# Fitting a minibinder to ribosome-binding factor A

How can one small protein satisfy both a greasy helix and a patch of charged strands? This site on ribosome-binding factor A, from Pseudomonadota, presents both. The target's helix displays L106, L109, I110 and L114 among polar neighbours, while its strands place D39, E41 and R50 alongside the aromatic Y52. A binder must cover the hydrophobic groups without leaving charges buried and unpaired.

Target sequence: MPREFSRALRVGEQIHRELAVLIRTELKDPGVGMITLGDVEVSRDLAYARVYFTVLGDDAARTASESALRRASGFLRRELGRRMRLRIVPELRFVYDDSQAHGDRLDALIAKALRQDRERHSED

Starting binder, 88 residues: SRLEDELLELLTEFAHRLRRMIRRNPRIARRLDQVPEEQFLERLEREIGDPIMHRLLEQMREIFREMNLSRSAFGSFIFRLFKRIMAQ

Predicted starting complex, target first:
Amino acid sequence: MPREFSRALRVGEQIHRELAVLIRTELKDPGVGMITLGDVEVSRDLAYARVYFTVLGDDAARTASESALRRASGFLRRELGRRMRLRIVPELRFVYDDSQAHGDRLDALIAKALRQDRERHSED
Amino acid sequence: SRLEDELLELLTEFAHRLRRMIRRNPRIARRLDQVPEEQFLERLEREIGDPIMHRLLEQMREIFREMNLSRSAFGSFIFRLFKRIMAQ
């Protein structure tokens, strides 16, 4: 595997840890609700990081937290740079984790794929 | 949708190859069957020798990103596929 891929995984794990602290301790925006950070996925060239998140509460809480995180992204990126001592700090792209909305559809796709495989099959 | 149609075709081909790998390598299948959901994708990637299967995983992962679905969601998706194949 390329070194950039392995480094991107390690950087993503460190960003997750540091960013969780920063959001909890430094982000005072009242729009920020009960945020839980999920996966942090850093691009191979280290240019950007997708930061998945969920929010406890209704759609209004989701929208408010999403807006607050986007407004704070520059500040959070700068603080990550200071704490991690990175020469190049990925741009932060906050993404609401949509897994719940897709769950039933994904299960249906699995069933469909297995059916398609059986219909096309010639058991090798 | 267009993304779901593309995902379905990739998943069908991946499922075919995964089923063949399981049938031909029962020791690998048994090891994978013991892996917890949250570790499964990483362990599966280490067991796959077929470069086409690796490419299919990458393509499906990219579709997940376009759907705003995380790597953990993708891992769970592949885990459920495997468990359904093992149950057949």
């Amino acid at each position: 595997m390329p070194r950039e891929f392995s480094r991107a995984l390690r950087v993503g794990e460190q960003i997750h840890r540091e960013l969780a602290v920063l959001i909890r301790t430094e982000l005072k925006d009242p729009g920020v609700g009960m945020i839980t950070l999920g996966d942090v996925e850093v691009s191979r060239d280290l240019a950007y990081a997708r930061v998945y998140f969920t929010v406890l509460g209704d759609d209004a809480a989701r929208t408010a937290s999403e807006s607050a995180l986007r407004r704070a992204s520059g500040f959070l990126r700068r603080e990550l740079g200071r704490r991690m001592r990175l020469r190049i700090v990925p741009e932060l792209r906050f993404v609401y984790d949509d897994s719940q909305a897709h769950g039933d559809r994904l299960d249906a796709l699995i069933a469909k794929a297995l059916r398609q495989d059986r219909e096309r099959h010639s058991e090798d | 949708s267009r993304l779901e149609d593309e995902l379905l075709e990739l998943l069908t081909e991946f499922a075919h190859r995964l089923r063949r790998m399981i049938r031909r390598n029962p020791r690998i299948a048994r090891r994978l069957d013991q892996v917890p959901e949250e570790q499964f994708l990483e362990r599966l990637e280490r067991e796959i020798g077929d470069p086409i299967m690796h490419r299919l995983l990458e393509q499906m992962r990219e579709i997940f990103r376009e759907m705003n679905l995380s790597r953990s969601a993708f891992g769970s998706f592949i885990f459920r596929l495997f468990k359904r194949i093992m149950a057949q």

All structures and binding outcomes here are computed predictions, with no measurements behind them. Each variant is made from, and compared with, the template, meaning the best design so far. Swaps are always in the binder.

## The first helix and position 71

The binder's E4 forms a salt bridge with the target's R105 and rests against its L109, while binder E45 has no lasting contact. Does the E4W + E45D variant bind less well than the starting design?

No, it is predicted to bind better, and it becomes the template. W4 lies across the target's H102, R105, L106 and L109, and binder L11 now reaches L109 too. D45 makes no stable contact in this model. The broad indole ring plausibly buries enough surface to repay the lost salt bridge, though the two swaps are not separated here.

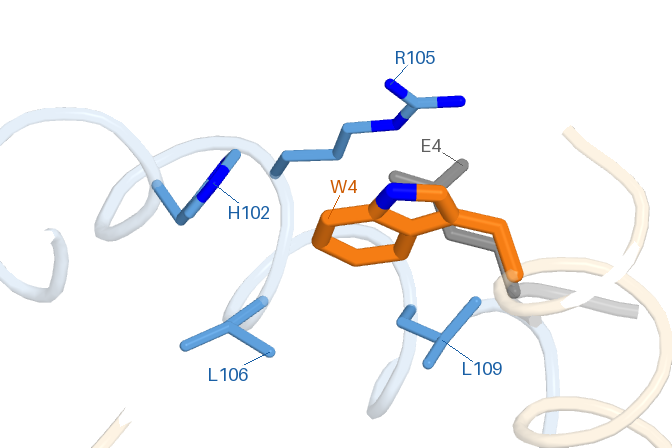
E4W beside target H102, R105, L106 and L109, with the old side chain gray, the new one orange and target residues blue. These views use one predicted model apiece and draw its polar contacts as dashes; the text counts only contacts that most of the models share.

Binder E9 pairs with the target's R120, and R71, in the fifth helix, makes a backbone hydrogen bond with the target's E41. Suppose E9K + R71L were introduced. What would happen to binding?

Probably little change at all. K9 loses the salt bridge, while L71 keeps the hydrogen bond. Unless the swaps offset each other, neither original side chain seems to contribute much.

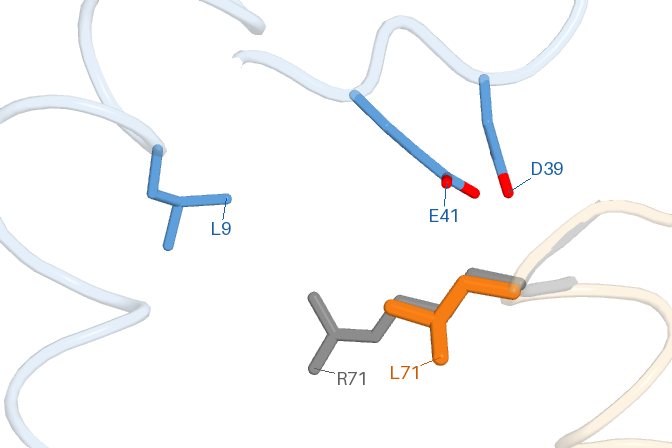
R71L with target L9, D39 and E41.

Say we engineered R71Y alone, at that same backbone link to the target's E41. Gain, loss, or no real change?

No real change is predicted. Tyrosine retains the bond and adds nothing, as one might expect of a contact that runs through the main chain.

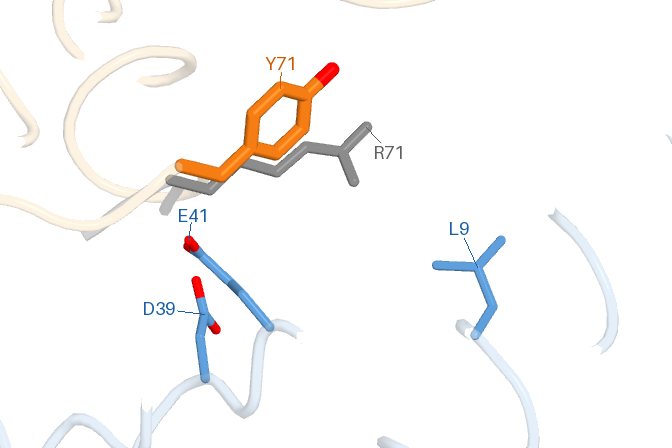
R71Y with target L9, D39 and E41.

In the binder's first helix, H16 hydrogen-bonds to the target's D117 and leans on its H121. How does H16R rate: helps, hurts, or neutral?

Neutral, by prediction. R16 touches both residues and forms a salt bridge with the target's D124, and binder R84 gains one with target D107. However, the hydrogen bond disappears, as does binder E9's pairing with target R120. These polar exchanges may simply cancel.

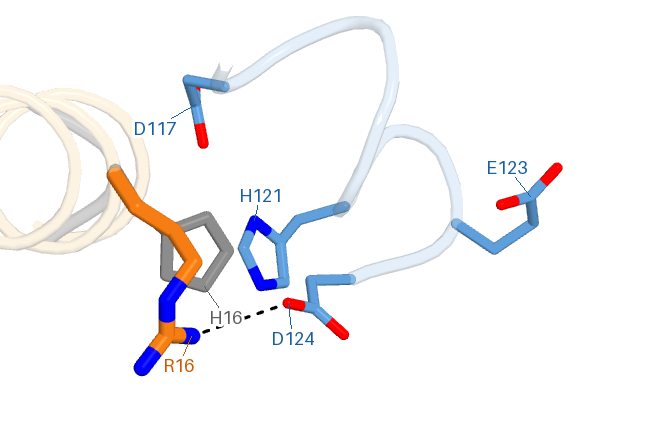
H16R with target D117, H121, E123 and D124.

## The loop and its flanking helices

Binder W4 covers the target's helix from H102 to L109, and S70, in the loop between the fourth and fifth helices, sits against target D39 and Y52. Does W4E + S70N undermine what the template does well?

Yes, predicted binding weakens. E4 recovers its salt bridge with target R105 but leaves H102 and L106, and binder L11 loses target L109. N70 gives up D39 while hydrogen-bonding to target D97 and, through the backbone, S99. The result fits a useful role for tryptophan, although asparagine may share the blame.

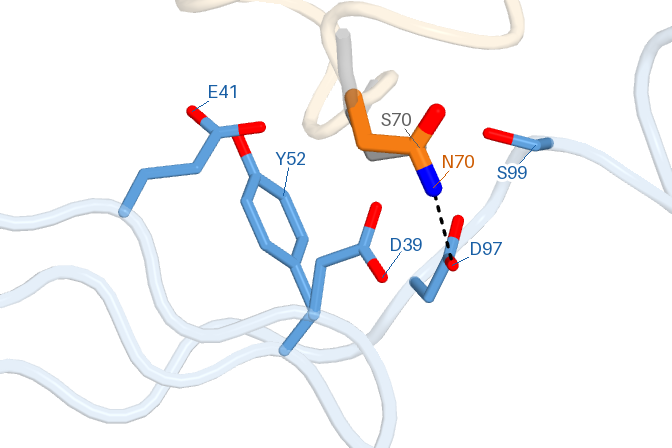
S70N with target D39, E41, Y52, D97 and S99.

Binder R20 has no persistent partner. R65, in the fourth helix, lies against the target's R50 and makes a backbone hydrogen bond with it, despite their like charges. Does R20G + R65D make the binder stickier?

No, it is modelled as less sticky. Aspartate looks like a natural partner for R50, yet D65 hardly reaches it, and binder N68 loses its main-chain bond to target D98. The short side chain may be at fault, or glycine may destabilize the first helix.

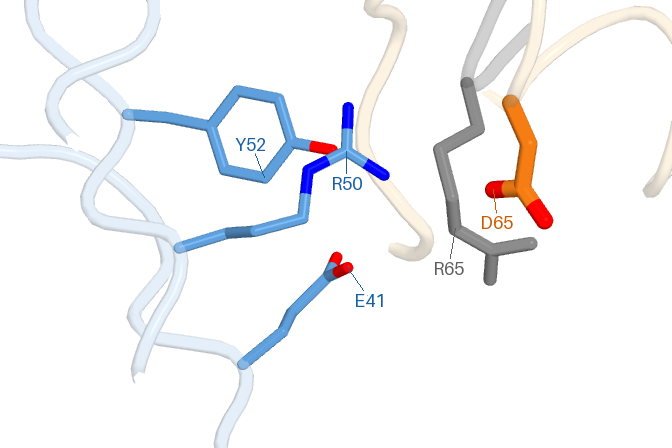
R65D with target E41, R50 and Y52.

The binder's loop residue N68 rests on target V95 and D98 and bonds to D98 backbone to backbone, while H16 meets target D117 and H121. Does the H16R + N68G variant bind less well than the template?

Yes, less well in the prediction. R16 touches only D117, and G68 merely grazes the target. Since H16R alone was neutral, N68G is the likelier cause: glycine removes the side chain and probably loosens the loop.

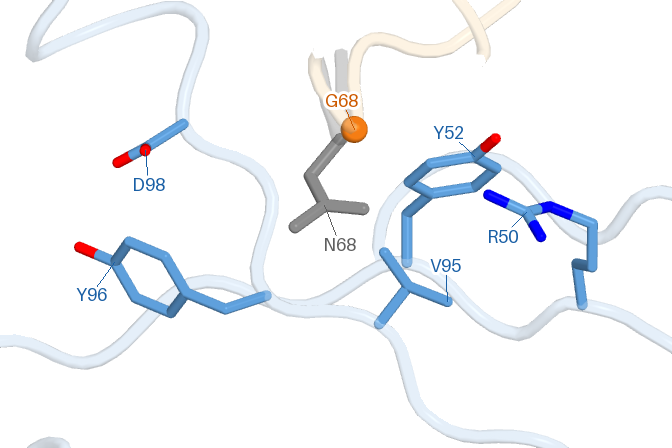
N68G with target R50, Y52, V95, Y96 and D98.

Binder S70 still sits against target D39 and Y52. Suppose S70P were introduced. What would happen to binding?

It would likely improve, and this variant becomes the template. P70 keeps both contacts and adds the target's D97. Proline restricts backbone rotation, so it may hold the loop in a suitable shape while laying its ring against the tyrosine.

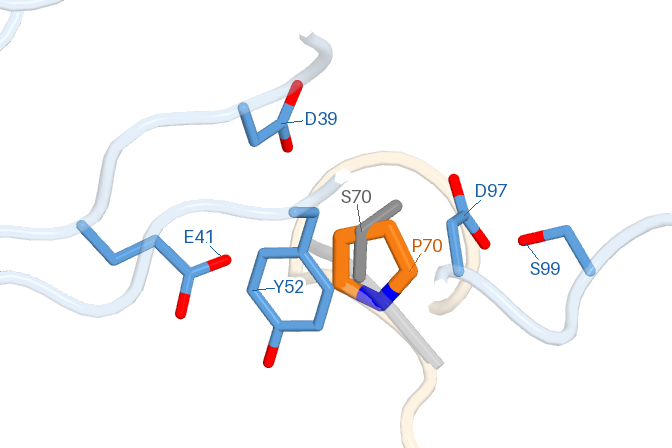
S70P with target D39, E41, Y52, D97 and S99.

Next door, binder R71 offers its backbone hydrogen bond to target E41. Say we engineered R71P. Gain, loss, or no real change?

A predicted gain, and P71 joins the template. The hydrogen bond goes, but the ring nestles against target D39, E41 and Y52, and binder R65 now forms a salt bridge with E41. Proline is well suited to the start of a helix, and its shape and rigidity may supply what leucine and tyrosine did not.

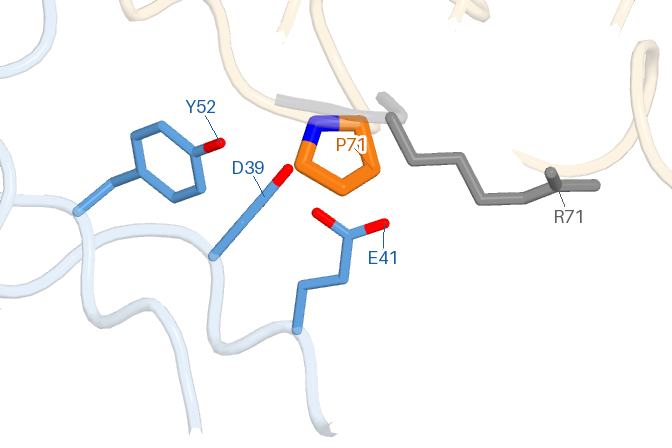
R71P with target D39, E41 and Y52.

Binder N68 contacts target V95 and D98, including the main-chain bond to D98. How does N68P rate: helps, hurts, or neutral?

It hurts predicted binding. P68 retains only V95, and binder L69 also loses D98. Proline has no amide hydrogen to donate and may bend the loop unfavorably here. Both proline and glycine forfeit the D98 bond, suggesting that it matters.

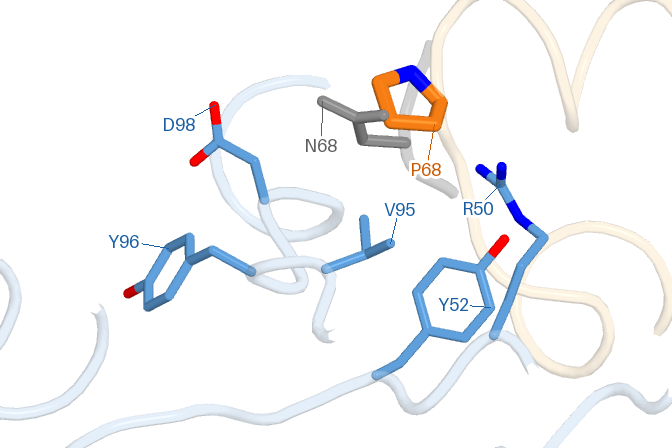
N68P with target R50, Y52, V95, Y96 and D98.

In the binder's fourth helix, F64 presses on target L106, while R65 pairs with target E41 and bonds to R50. Does F64E + R65A undermine the template's strengths?

Yes, the model says it does. E64 scarcely meets L106, and A65 scarcely meets R50. Binder R61 picks up target E41 and Y52, apparently without making up the difference. Placing a charge beside leucine and removing a salt bridge are both plausible costs, and this variant cannot distinguish them.

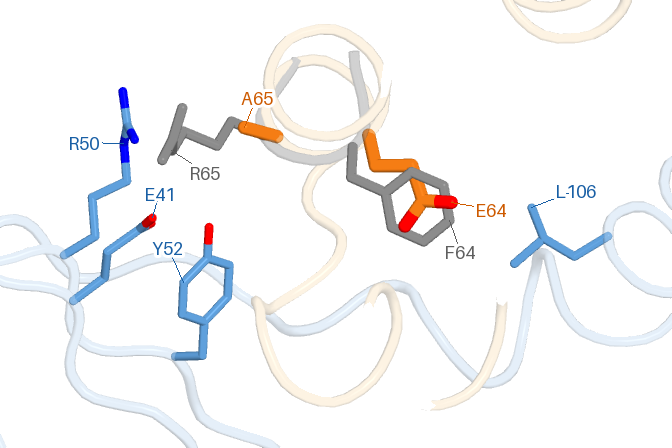
F64E + R65A with target E41, R50, Y52 and L106.

## Along the target's helix and back to the strands

The binder's L8 lies against target L109, K112, A113 and Q116. Does L8I make the binder stickier?

No, it is predicted to be about equally sticky, so L8 stays. I8 keeps all but Q116, and binder E9 loses its hydrogen bond to that same glutamine. The hydrophobic contact seems to tolerate either branching pattern.

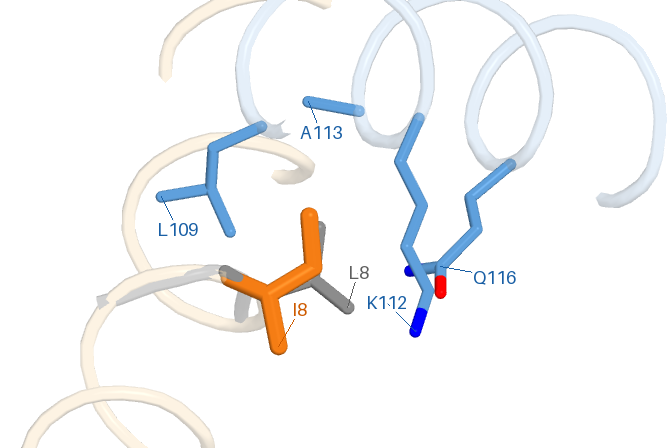
L8I with target L109, K112, A113 and Q116.

Binder E13, also in the first helix, has no regular contact with the target. Does the E13Q variant bind less well than the template?

No, just as well by computation. Q13 likewise finds no partner, so its loss of charge probably matters little. Minor changes elsewhere, including the loss of binder E9's bond to target Q116, carry no evident cost.

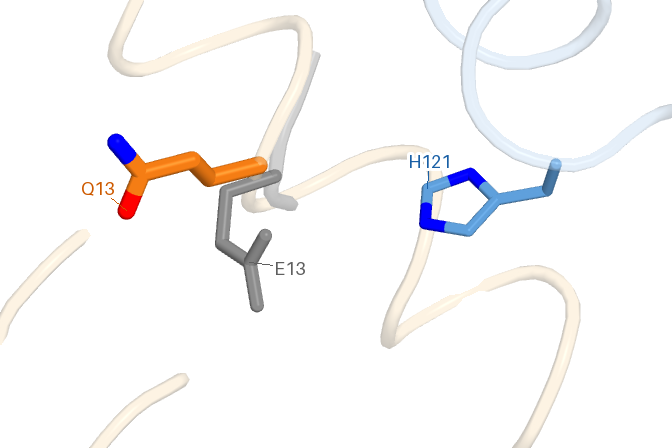
E13Q with target H121.

The binder's P71 fits against target D39, E41 and Y52. Suppose P71E were introduced. What would happen to binding?

It would probably weaken. E71 restores the backbone bond to E41 but loses the ring's packing, and binder R65 lets go of target E41 and its bond to R50. This supports the value of proline, and a carboxylate near two target acids may add repulsion.

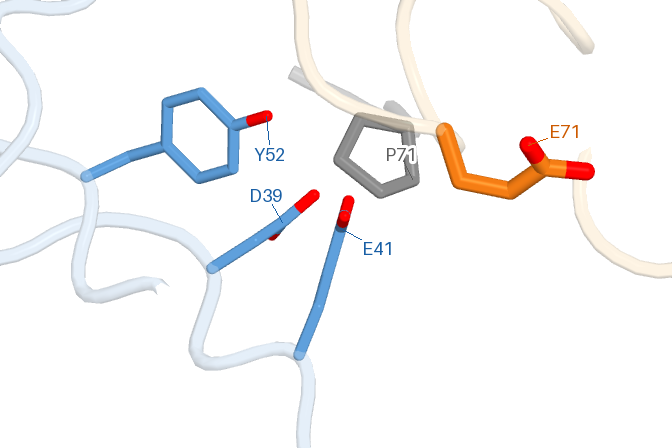
P71E with target D39, E41 and Y52.

Binder L69 touches target D98, S99 and H102, and F77, in the fifth helix, covers target L106 and I110. Say we engineered L69A + F77L. Gain, loss, or no real change?

A large predicted loss. A69 abandons all its former partners for a backbone hydrogen bond with target Y52, and binder N68 no longer rests on D98. L77 still touches both hydrophobic residues, but with a smaller side chain. Shrinking both positions may leave the interface poorly filled, though neither swap is tested alone.

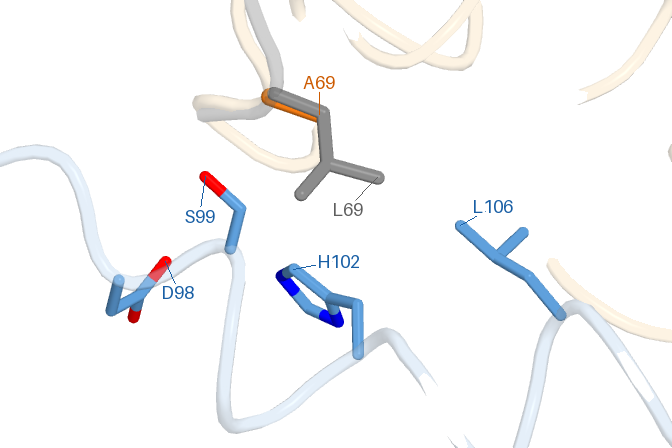
L69A with target D98, S99, H102 and L106.

## The periphery and position 69

Binder E42, in the third helix, holds no consistent contact with the target. How does E42Q rate: helps, hurts, or neutral?

The prediction is neutral. Q42 only brushes the target's M1, so this position probably lies too far out for its charge to count.

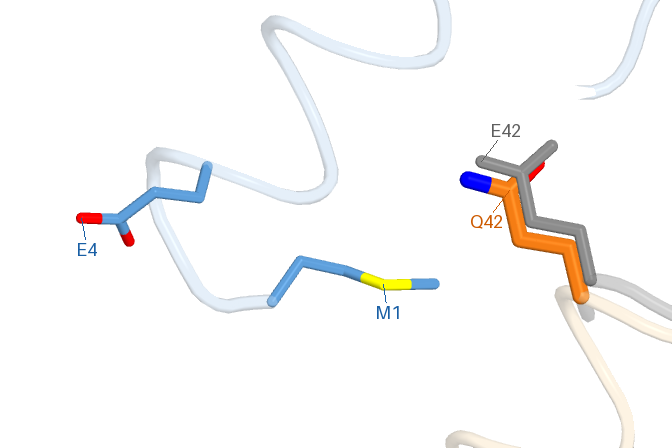
E42Q with target M1 and E4.

Binder E13 remains without a partner. Does E13L undermine the template?

No, its predicted binding keeps pace. L13 just skims target R120, and binder E9 again loses its bond to target Q116. A hydrophobic side chain presumably earns little where there is almost nothing to bury it against.

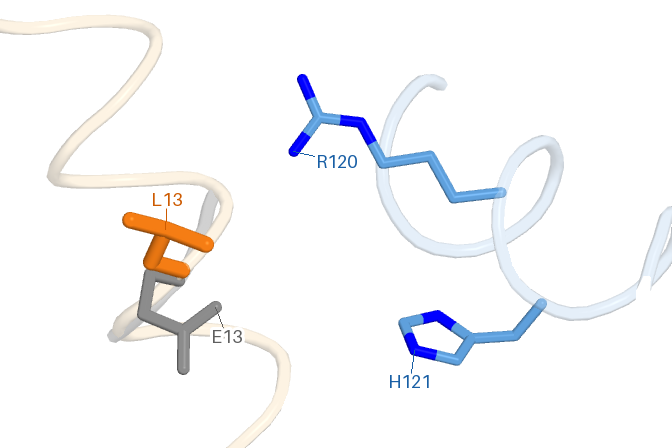
E13L with target R120 and H121.

The template's L69 still spans target D98, S99 and H102. Does L69V make the binder stickier?

Yes, it is predicted to be stickier, and it becomes the template. V69 touches only H102, while binder R61 gains a salt bridge with target E41 and a hydrogen bond to Y52, and binder R46 meets target R3. Valine's own contacts do not explain the gain. Its compact, branched shape may let the binder settle better while keeping the H102 contact that alanine lost.

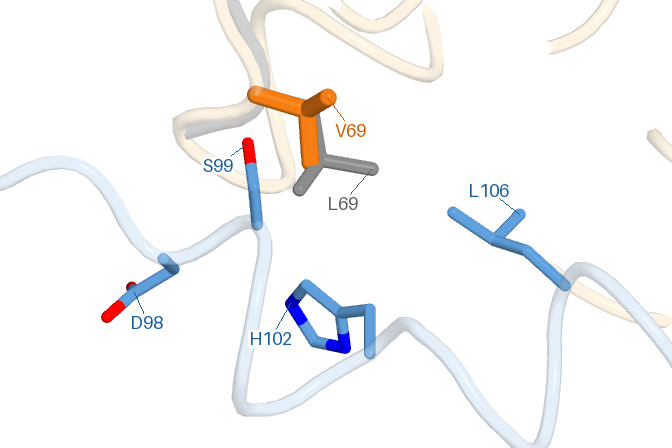
L69V with target D98, S99, H102 and L106.

## What this target asks of a binder

The best design overall carries E4W + E45D + L69V + S70P + R71P. It is predicted to bind far better than the start, with a confidently modelled interface in which binder D45 also pairs with target R3.

Final binder: SRLWDELLELLTEFAHRLRRMIRRNPRIARRLDQVPEEQFLERLDREIGDPIMHRLLEQMREIFREMNVPPSAFGSFIFRLFKRIMAQ

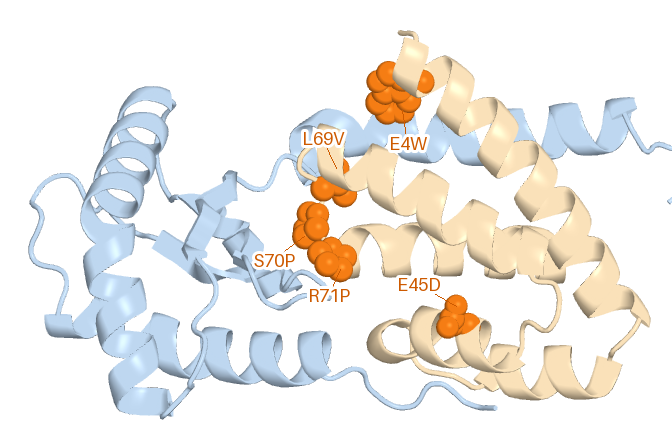
The final complex, with the target pale blue, the binder pale orange and side chains that differ from the start as orange spheres.

Along the target's helix, the predictions favor hydrophobic cover: a large aromatic at binder position 4, leucine or isoleucine at 8, and retention of F64 and F77 over target L106 and I110. The evidence for these aromatics comes from paired swaps. Binder L7, L11, L81 and I85 complete this surface but were never varied.

At the target's strands, the predictions favor a compact, rigid binder segment: N68 with its backbone bond to target D98, valine at 69, and prolines at 70 and 71 against target D39 and Y52. The binder's R61 and R65 supply positive partners for target E41.

The changes to avoid, on these predictions, are glycine or proline at binder position 68, glutamate in place of P71, shrinking 69 to alanine together with 77 to leucine, and probably short side chains at 65. The swaps tried at the peripheral positions 9, 13, 16 and 42 offer no expected benefit.